Antibody recognition of a cupin domain from Parahaliea mediterranea

A surface that mixes charged side chains, exposed backbone and nonpolar patches poses a problem of compensation: a binder must cover the nonpolar parts while replacing the hydrogen bonds that polar groups lose when water is displaced. The cupin type-2 domain-containing protein of Parahaliea mediterranea presents such a surface to an antibody Fv.

Target sequence: MCSLDEIKERLTGEPVEYLEFMRLPSLSCGLYRLGKGSNDMQSPHDDDEVYYVLEGHAMMEIGGERKSVGPGSIVFVGATESHSFFEIDEDMLLLVFFAAASPLVQDSKSRATRYDRFRREAPN

Starting antibody: VH: QVQLQQSGAELAKPGASVNLSCKASGYTSTDYRIHWVKQRPGQGLEWIGYIYLDHGVASYNQQFKDKATLTADKSSSTAYMQLSRLTYEDSSVYYCARLLGNQPGRGISEIVWGTGTTVTVSS VL: DVLMTQIPLSLPVSLGDQASISCRSSQNLNASMGFNFFEWYLQKPGQSPKLLIYKVSNRYSGVPDRFSGSGSGTDFTLKISRVEAEDLGVYYCFQSIYTPLTFGSGTKLEIK

The two are predicted to dock like this:
């Protein structure tokens, strides 16, 4: 067990920084810092991903949809789906969770079905 | 292998507009960003912006936001750049490119540059 | 905008010489291990740029081991241990931490 404050103390304050604090065969977790005005030019990847915004404000692009994000925003990105943060107007700090995609799920629609089940449990 | 095929040379008058194209072909890729880069004769490289081929969202260098308009046609895998209100300073070679992403160790990515399109602005 | 200043602007060499090119940024470009924020390109006459080095020091596929990159913060260096004719052209550094993305001013490697 570790606290967010303990993990944050390990950040060096670099303009763009990723600090992985947990790695398991099926799941990894890290703390992602994106300085104001920085570039989050990500290539699509093979893991499902969840962002939880702790601090800062930016725009988020996922598959052509743009939304503003700020503290408390939770964003799911399916494996291979294009995404980036942009218009980063304050220093951003995010929790990031990476999970291996199921071997039986080969497209983003199937992953979205898992996401839809999760979303149905949350108040809307 | 991904290839980027750029449209042919353009000759235009001051005040006109031109449309440049960049067609992506090759193996299937999930990295859909196409960057545009300007190079004036004998000069360095300037980043204009990028566009996602899959959904057409663009990001611009502010210096070019009133000069360049990026669009995309997913069905033909083609990115377009319109240059408007041309001046002699717009005479350049314009490259399209797939550049490496800046996050570590994620997915498969390949760098590819087009051969460039020469735009000449002359009265 | 991040200004990328290269020194020298022109570097005349004899074949077989060691060459060293500096790139200085107007802002700190450091990022965590593994991030690709800094690249070196070579552009030969009449050609599009070709990637040599990414992540400060990683050679791209097919790039000979006579090329090496180093640096951190605001100061970065490209070295060529023994210049060959095919290495002649203009070298550009490139940063991708801050928008707009910016290239260096360029360094022309040419024969004395």

All structures and outcomes here are computed predictions about the interface, not measurements. The prefixes H: and L: mark the antibody's heavy and light chains, and unprefixed residues belong to the target. Numbering is sequential along each chain. Each round mutates the best design so far, called the parent.

At the outset, H:R33, H:H35, H:Y50 and H:N102 gather around the target's M41, while CDR-H2 faces E61 and R66. CDR-L1 lies along E14 to Y18, and CDR-L3 pairs with the backbone of G37 and N39.

L:I97L, applied to the starting antibody, yields a binder predicted to be tighter. This CDR-L3 residue keeps its backbone hydrogen bond to N39 and now also rests against P15 and V16. Moving the branch one carbon outward probably lets it reach this nonpolar patch. The mutant becomes the parent.

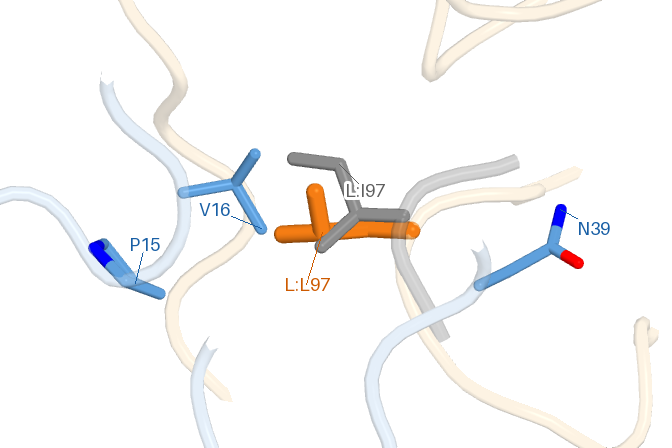
L:I97L beside P15, V16 and N39, with the old side chain in gray, the new one in orange and target residues in blue. Throughout, dashed lines are the polar contacts of just the one model drawn; the text goes by what most predictions agree on, which may be fewer bonds.

With H:S29F and H:Y52W, the modelled binder performs like the parent. H:29, in CDR-H1, makes no lasting contact as either residue. In CDR-H2, tryptophan still lies against S82 and turns tyrosine's packing with E61 into a hydrogen bond, but H:Y50 loses its packing with M41. Gain and loss may cancel, and neither mutation is kept.

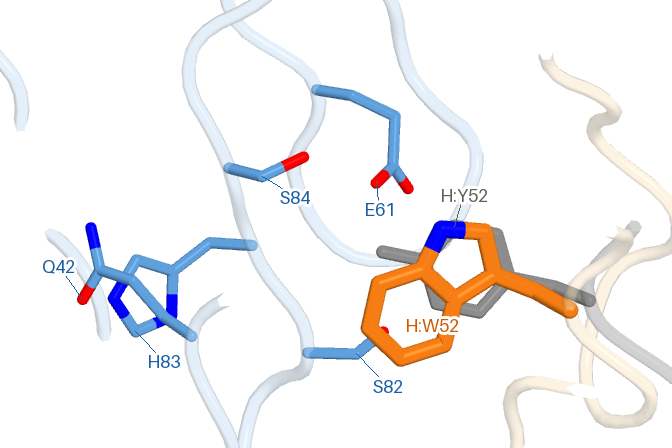
H:Y52W with Q42, E61, S82, H83 and S84.

The combination of H:H55N, H:V57F, H:Q103G and L:L101P is likely an improvement. In CDR-H2, asparagine preserves the hydrogen bond to E61, and phenylalanine spreads over E61, R66 and F86, where valine meets G64 and R66. Glycine in CDR-H3 drops hydrogen bonds to Y32 and D40, and proline in CDR-L3 leaves M41 and only grazes N39. The broad aromatic face may outweigh these losses, although no single mutation can be credited. All four pass into the parent.

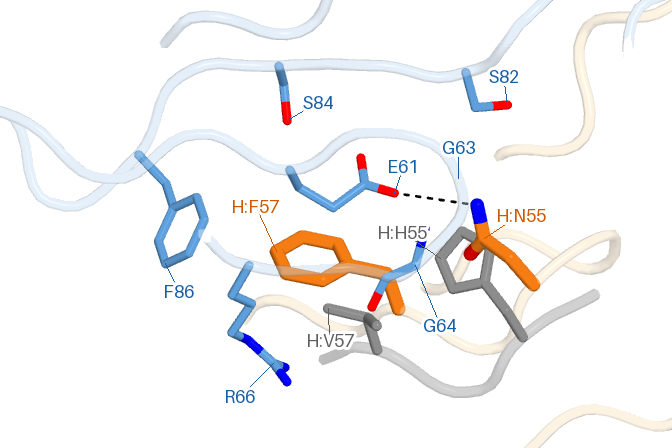
H:H55N and H:V57F with E61, G63, G64, R66 and F86.

Predicted binding after H:Y50P, H:N55Y, H:P104V and L:L97V is greatly reduced. In the parent, H:N55 bonds to E61, H:P104 nestles among Y18, Y32 and F98, L:L97 touches V16, and H:Y50 skims S84. The mutant cannot be placed reliably on the target, so its contacts are unknown. Proline could distort the base of CDR-H2, but this is conjecture. The set is discarded.

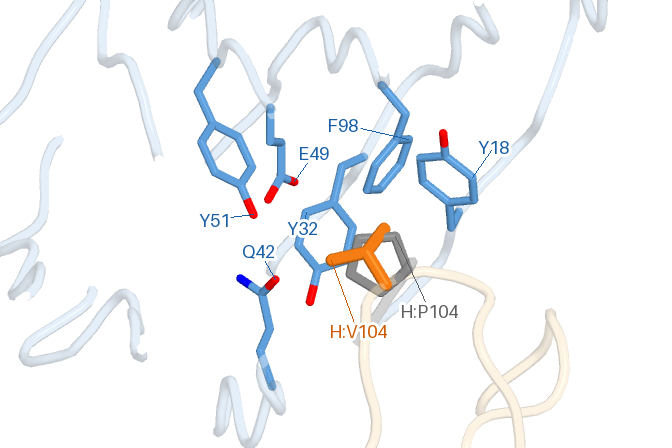
The site of H:P104V, with Y18, Y32, Q42 and F98.

H:G107D and L:S32D together yield a binder expected to be looser. The CDR-H3 aspartate gains a hydrogen bond to S43, which glycine only brushes. The CDR-L1 aspartate keeps the backbone pairing with V16 but loses serine's bond to the Y18 backbone. It also puts a negative charge beside E17, which plausibly adds to the cost. The parent stands.

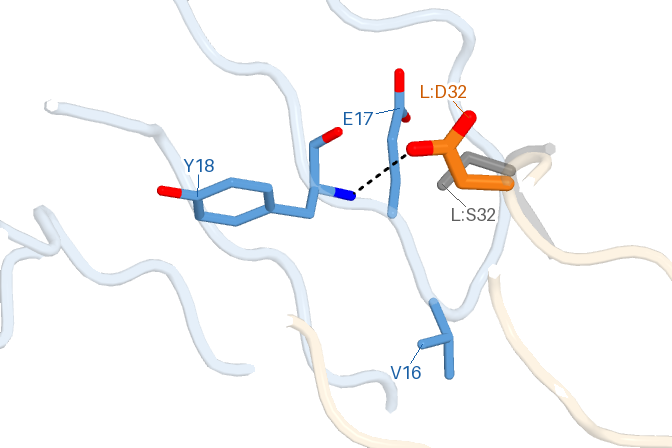
L:S32D with V16, E17 and Y18.

Assessed with H:R33V, H:F57D, H:G107S and L:S96I, the modelled binder falls far below the parent. The mutations remove an arginine that holds M41 and the Q42 backbone and a ring that covers E61, R66 and F86, and they alter residues beside S43 and N39. No dependable arrangement of the complex emerges, so the cause cannot be traced. None is kept.

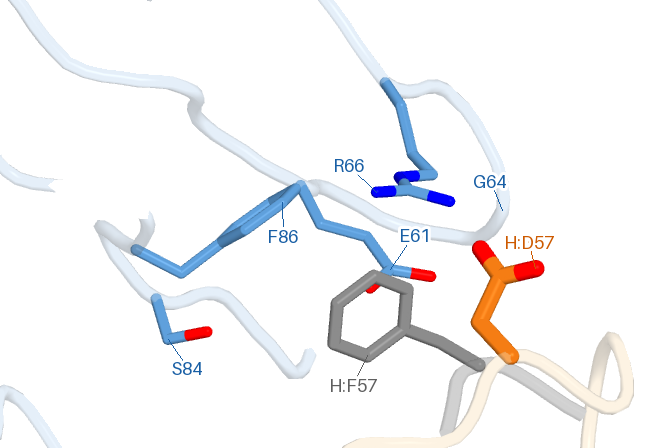
The site of H:F57D, with E61, R66 and F86.

H:L100Y is likely a wash. Leucine and tyrosine at this CDR-H3 position both sit at the fringe of M41, so the ring apparently finds nothing more to cover. Leucine stays.

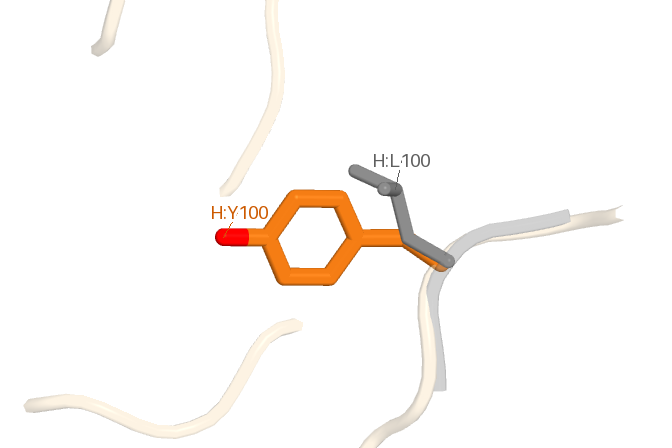
H:L100Y, with no target residue near enough to be drawn.

Computed binding after H:F57M is tentatively unchanged. Methionine keeps contact with R66 but exchanges E61 and F86 for G64 and E65, and H:Y52 replaces H:N55 in bonding to E61. A large nonpolar side chain seems to serve even without a ring. The parent retains phenylalanine.

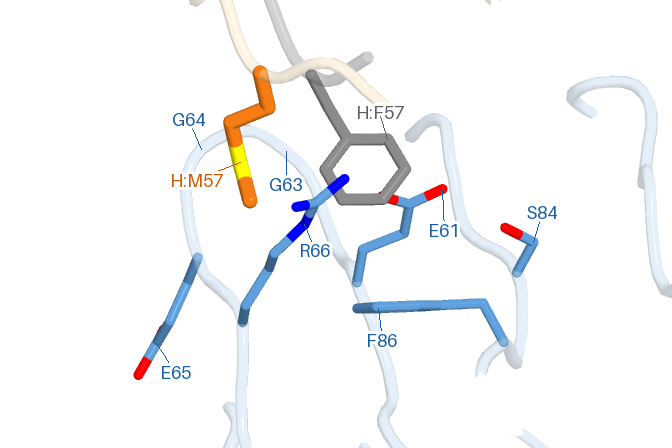
H:F57M with E61, G64, E65, R66 and F86.

H:T30I and L:N30G yield a binder predicted to match the parent. Isoleucine in CDR-H1 reaches P44 as well as T80, while glycine in CDR-L1 nearly lets go of E14 and its neighbours lose contacts with V16. The effects may offset each other, and neither mutation is retained.

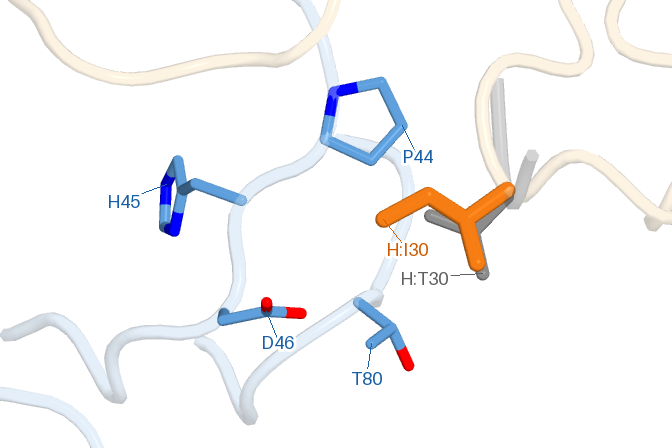
H:T30I with P44, H45, D46 and T80.

With H:N55Q, the modelled binder underperforms the parent. Both amides bond to E61 and lie against G63 and G64, so the contacts do not explain the difference. The longer side chain may cost more to immobilize. Asparagine stays.

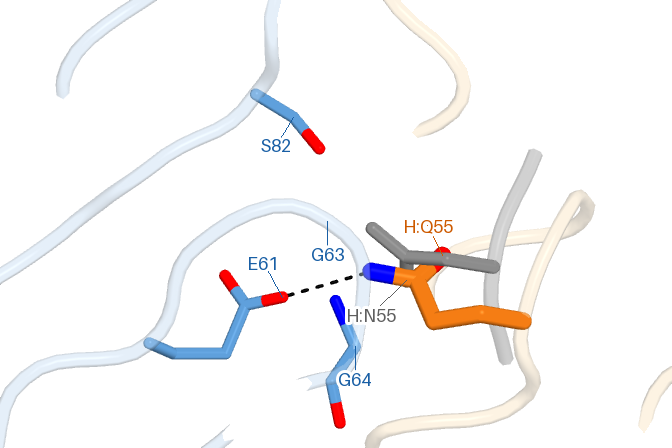
H:N55Q with E61, G63, G64 and S82.

L:Y98W is likely neutral. Tyrosine in CDR-L3 rests on P15, and tryptophan extends over G37 and S38 as well. The heavy chain meanwhile loses contacts with E61, Q42 and F98, perhaps cancelling the gain. The parent keeps tyrosine.

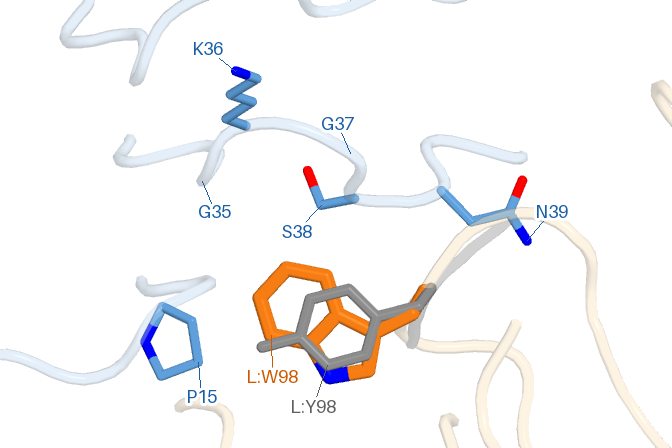
L:Y98W with P15, G37 and S38.

Predicted binding after H:Y50I, H:F57D, L:F35E and L:S96A is sharply reduced. Isoleucine gains contact with M41, and alanine keeps the backbone bond to N39. Aspartate forms a salt bridge with R66, but leaves F86 and sits near the like charge of E61. Glutamate in CDR-L1 abandons the packing of L:F35 against V16, Y18 and Y32. Trading two aromatic rings for acids is the probable cause, though neither change is isolated. The set is rejected.

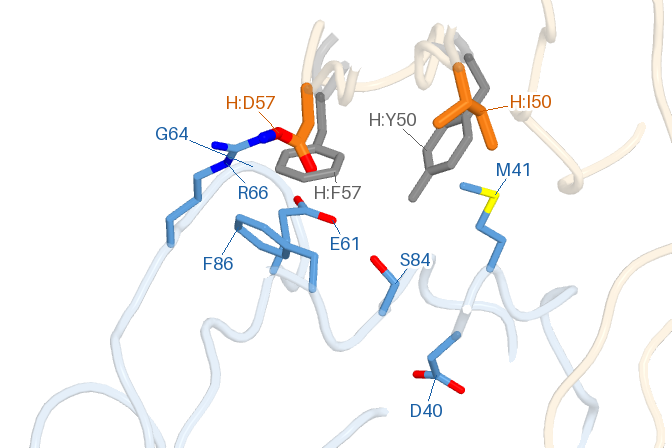
H:F57D and H:Y50I with M41, E61, R66 and F86.

L:M33R yields a binder computed to be equivalent to the parent. Neither side chain engages the target steadily from this CDR-L1 position, so the charge presumably has no partner. Methionine remains.

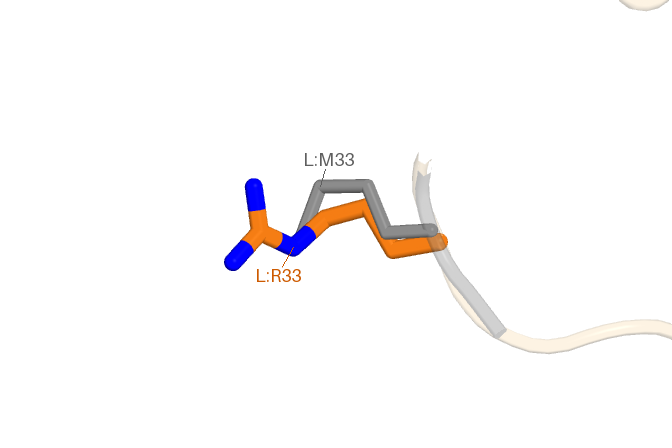
L:M33R, with no target residue within drawing range.

Assessed with H:P104F, the modelled binder performs like the parent. Phenylalanine in CDR-H3 meets Y18, Y32 and F98 as proline does and adds Q42, while H:N102 loses its backbone bond to Q42. Proline seems to cover this aromatic cluster adequately, and it stays.

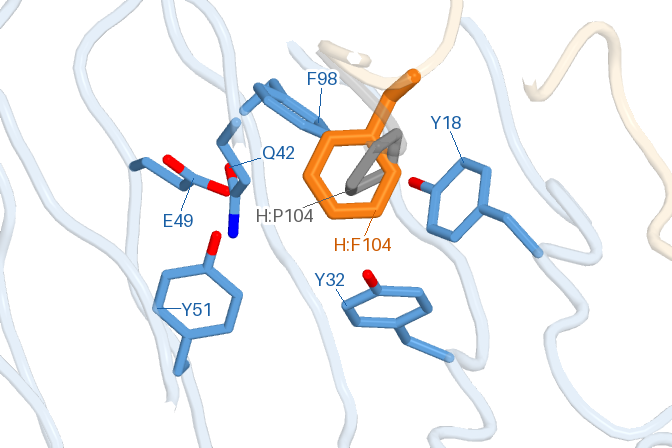
H:P104F with Y18, Y32, Q42 and F98.

H:Y52W, made alone in this round, is likely an improvement. Tyrosine in this parent leans only on S82, whereas the indole spans P44, E61 and S82 and takes over the hydrogen bond to E61 from H:N55. A wider ring bearing a donor seems to suit this spot. The earlier neutral result involves H:S29F and a different parent, either of which could account for the contrast. Tryptophan enters the parent.

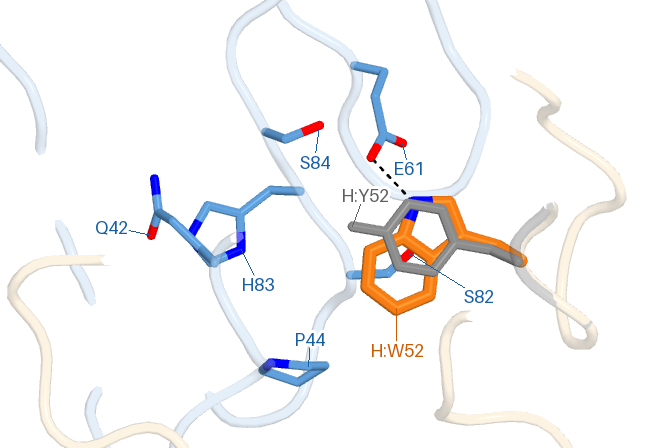
H:Y52W with P44, E61 and S82.

Expected binding after L:Y98S is tentatively unchanged. In this parent, tyrosine only skims P15 and the K36 to N39 loop, and serine still brushes that loop, so there is apparently little to lose. Tyrosine remains.

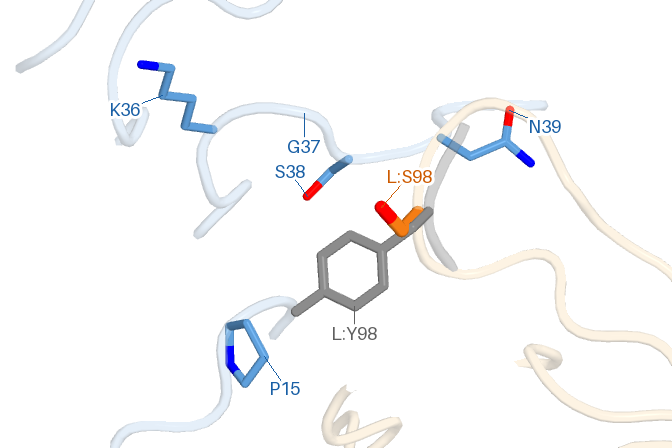
L:Y98S with P15, K36, G37, S38 and N39.

H:D31K and H:S109D yield a binder predicted to be tighter. Where aspartate in CDR-H1 merely grazes P44, lysine lies along T80, bonds to its backbone and forms a salt bridge with E81. In CDR-H3, aspartate turns a glancing contact with S43 into a hydrogen bond. Both plausibly benefit from longer reach, though their shares cannot be separated. Both are kept.

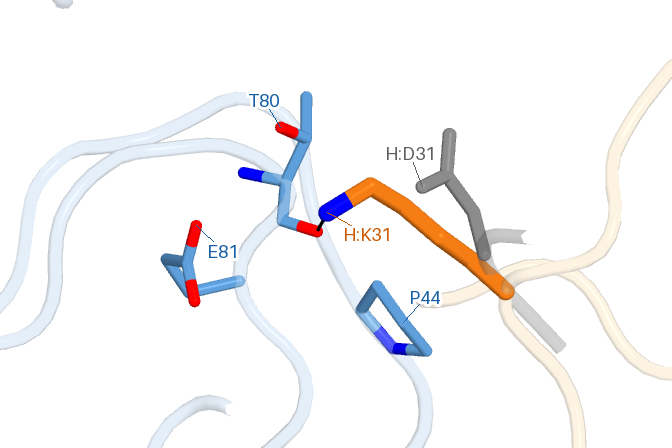
H:D31K with P44, T80 and E81.

The best design, predicted to be far better than the start, carries H:D31K, H:Y52W, H:H55N, H:V57F, H:Q103G, H:S109D, L:I97L and L:L101P.

Final antibody: VH: QVQLQQSGAELAKPGASVNLSCKASGYTSTKYRIHWVKQRPGQGLEWIGYIWLDNGFASYNQQFKDKATLTADKSSSTAYMQLSRLTYEDSSVYYCARLLGNGPGRGIDEIVWGTGTTVTVSS VL: DVLMTQIPLSLPVSLGDQASISCRSSQNLNASMGFNFFEWYLQKPGQSPKLLIYKVSNRYSGVPDRFSGSGSGTDFTLKISRVEAEDLGVYYCFQSLYTPPTFGSGTKLEIK

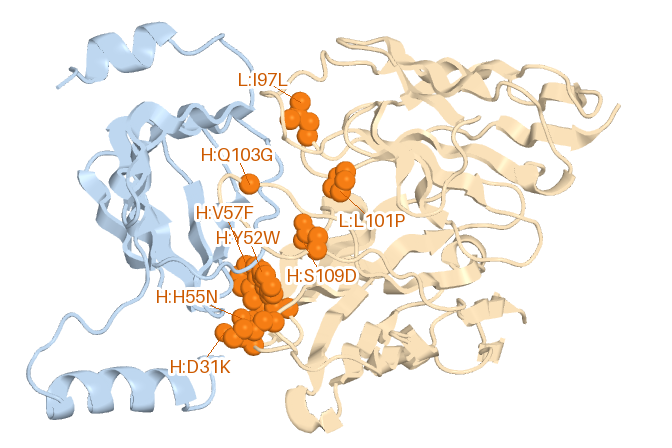
The final complex, with the target in pale blue, the antibody in pale orange and side chains that differ from the start as orange spheres.

The predictions favor a binder that encloses M41 with H:R33, H:H35, H:W47, H:Y50 and H:N102, and preserves the light chain's backbone pairing with V16, G37 and N39. Around E61 and R66, they favor tryptophan at H:52, asparagine over glutamine at H:55, and a large nonpolar residue at H:57. The patch around V16, Y18 and Y32 is best served by leucine at L:97, phenylalanine at L:35 and a nonpolar ring at H:104. Charge appears useful where it finds a partner, as H:K31 does in E81 and H:D109 in S43.

The predictions argue against acids at H:57, L:32 and L:35, although that evidence comes from combined mutations. Extra bulk or charge at the margins, as at H:100, L:33 and L:98, brings no predicted gain.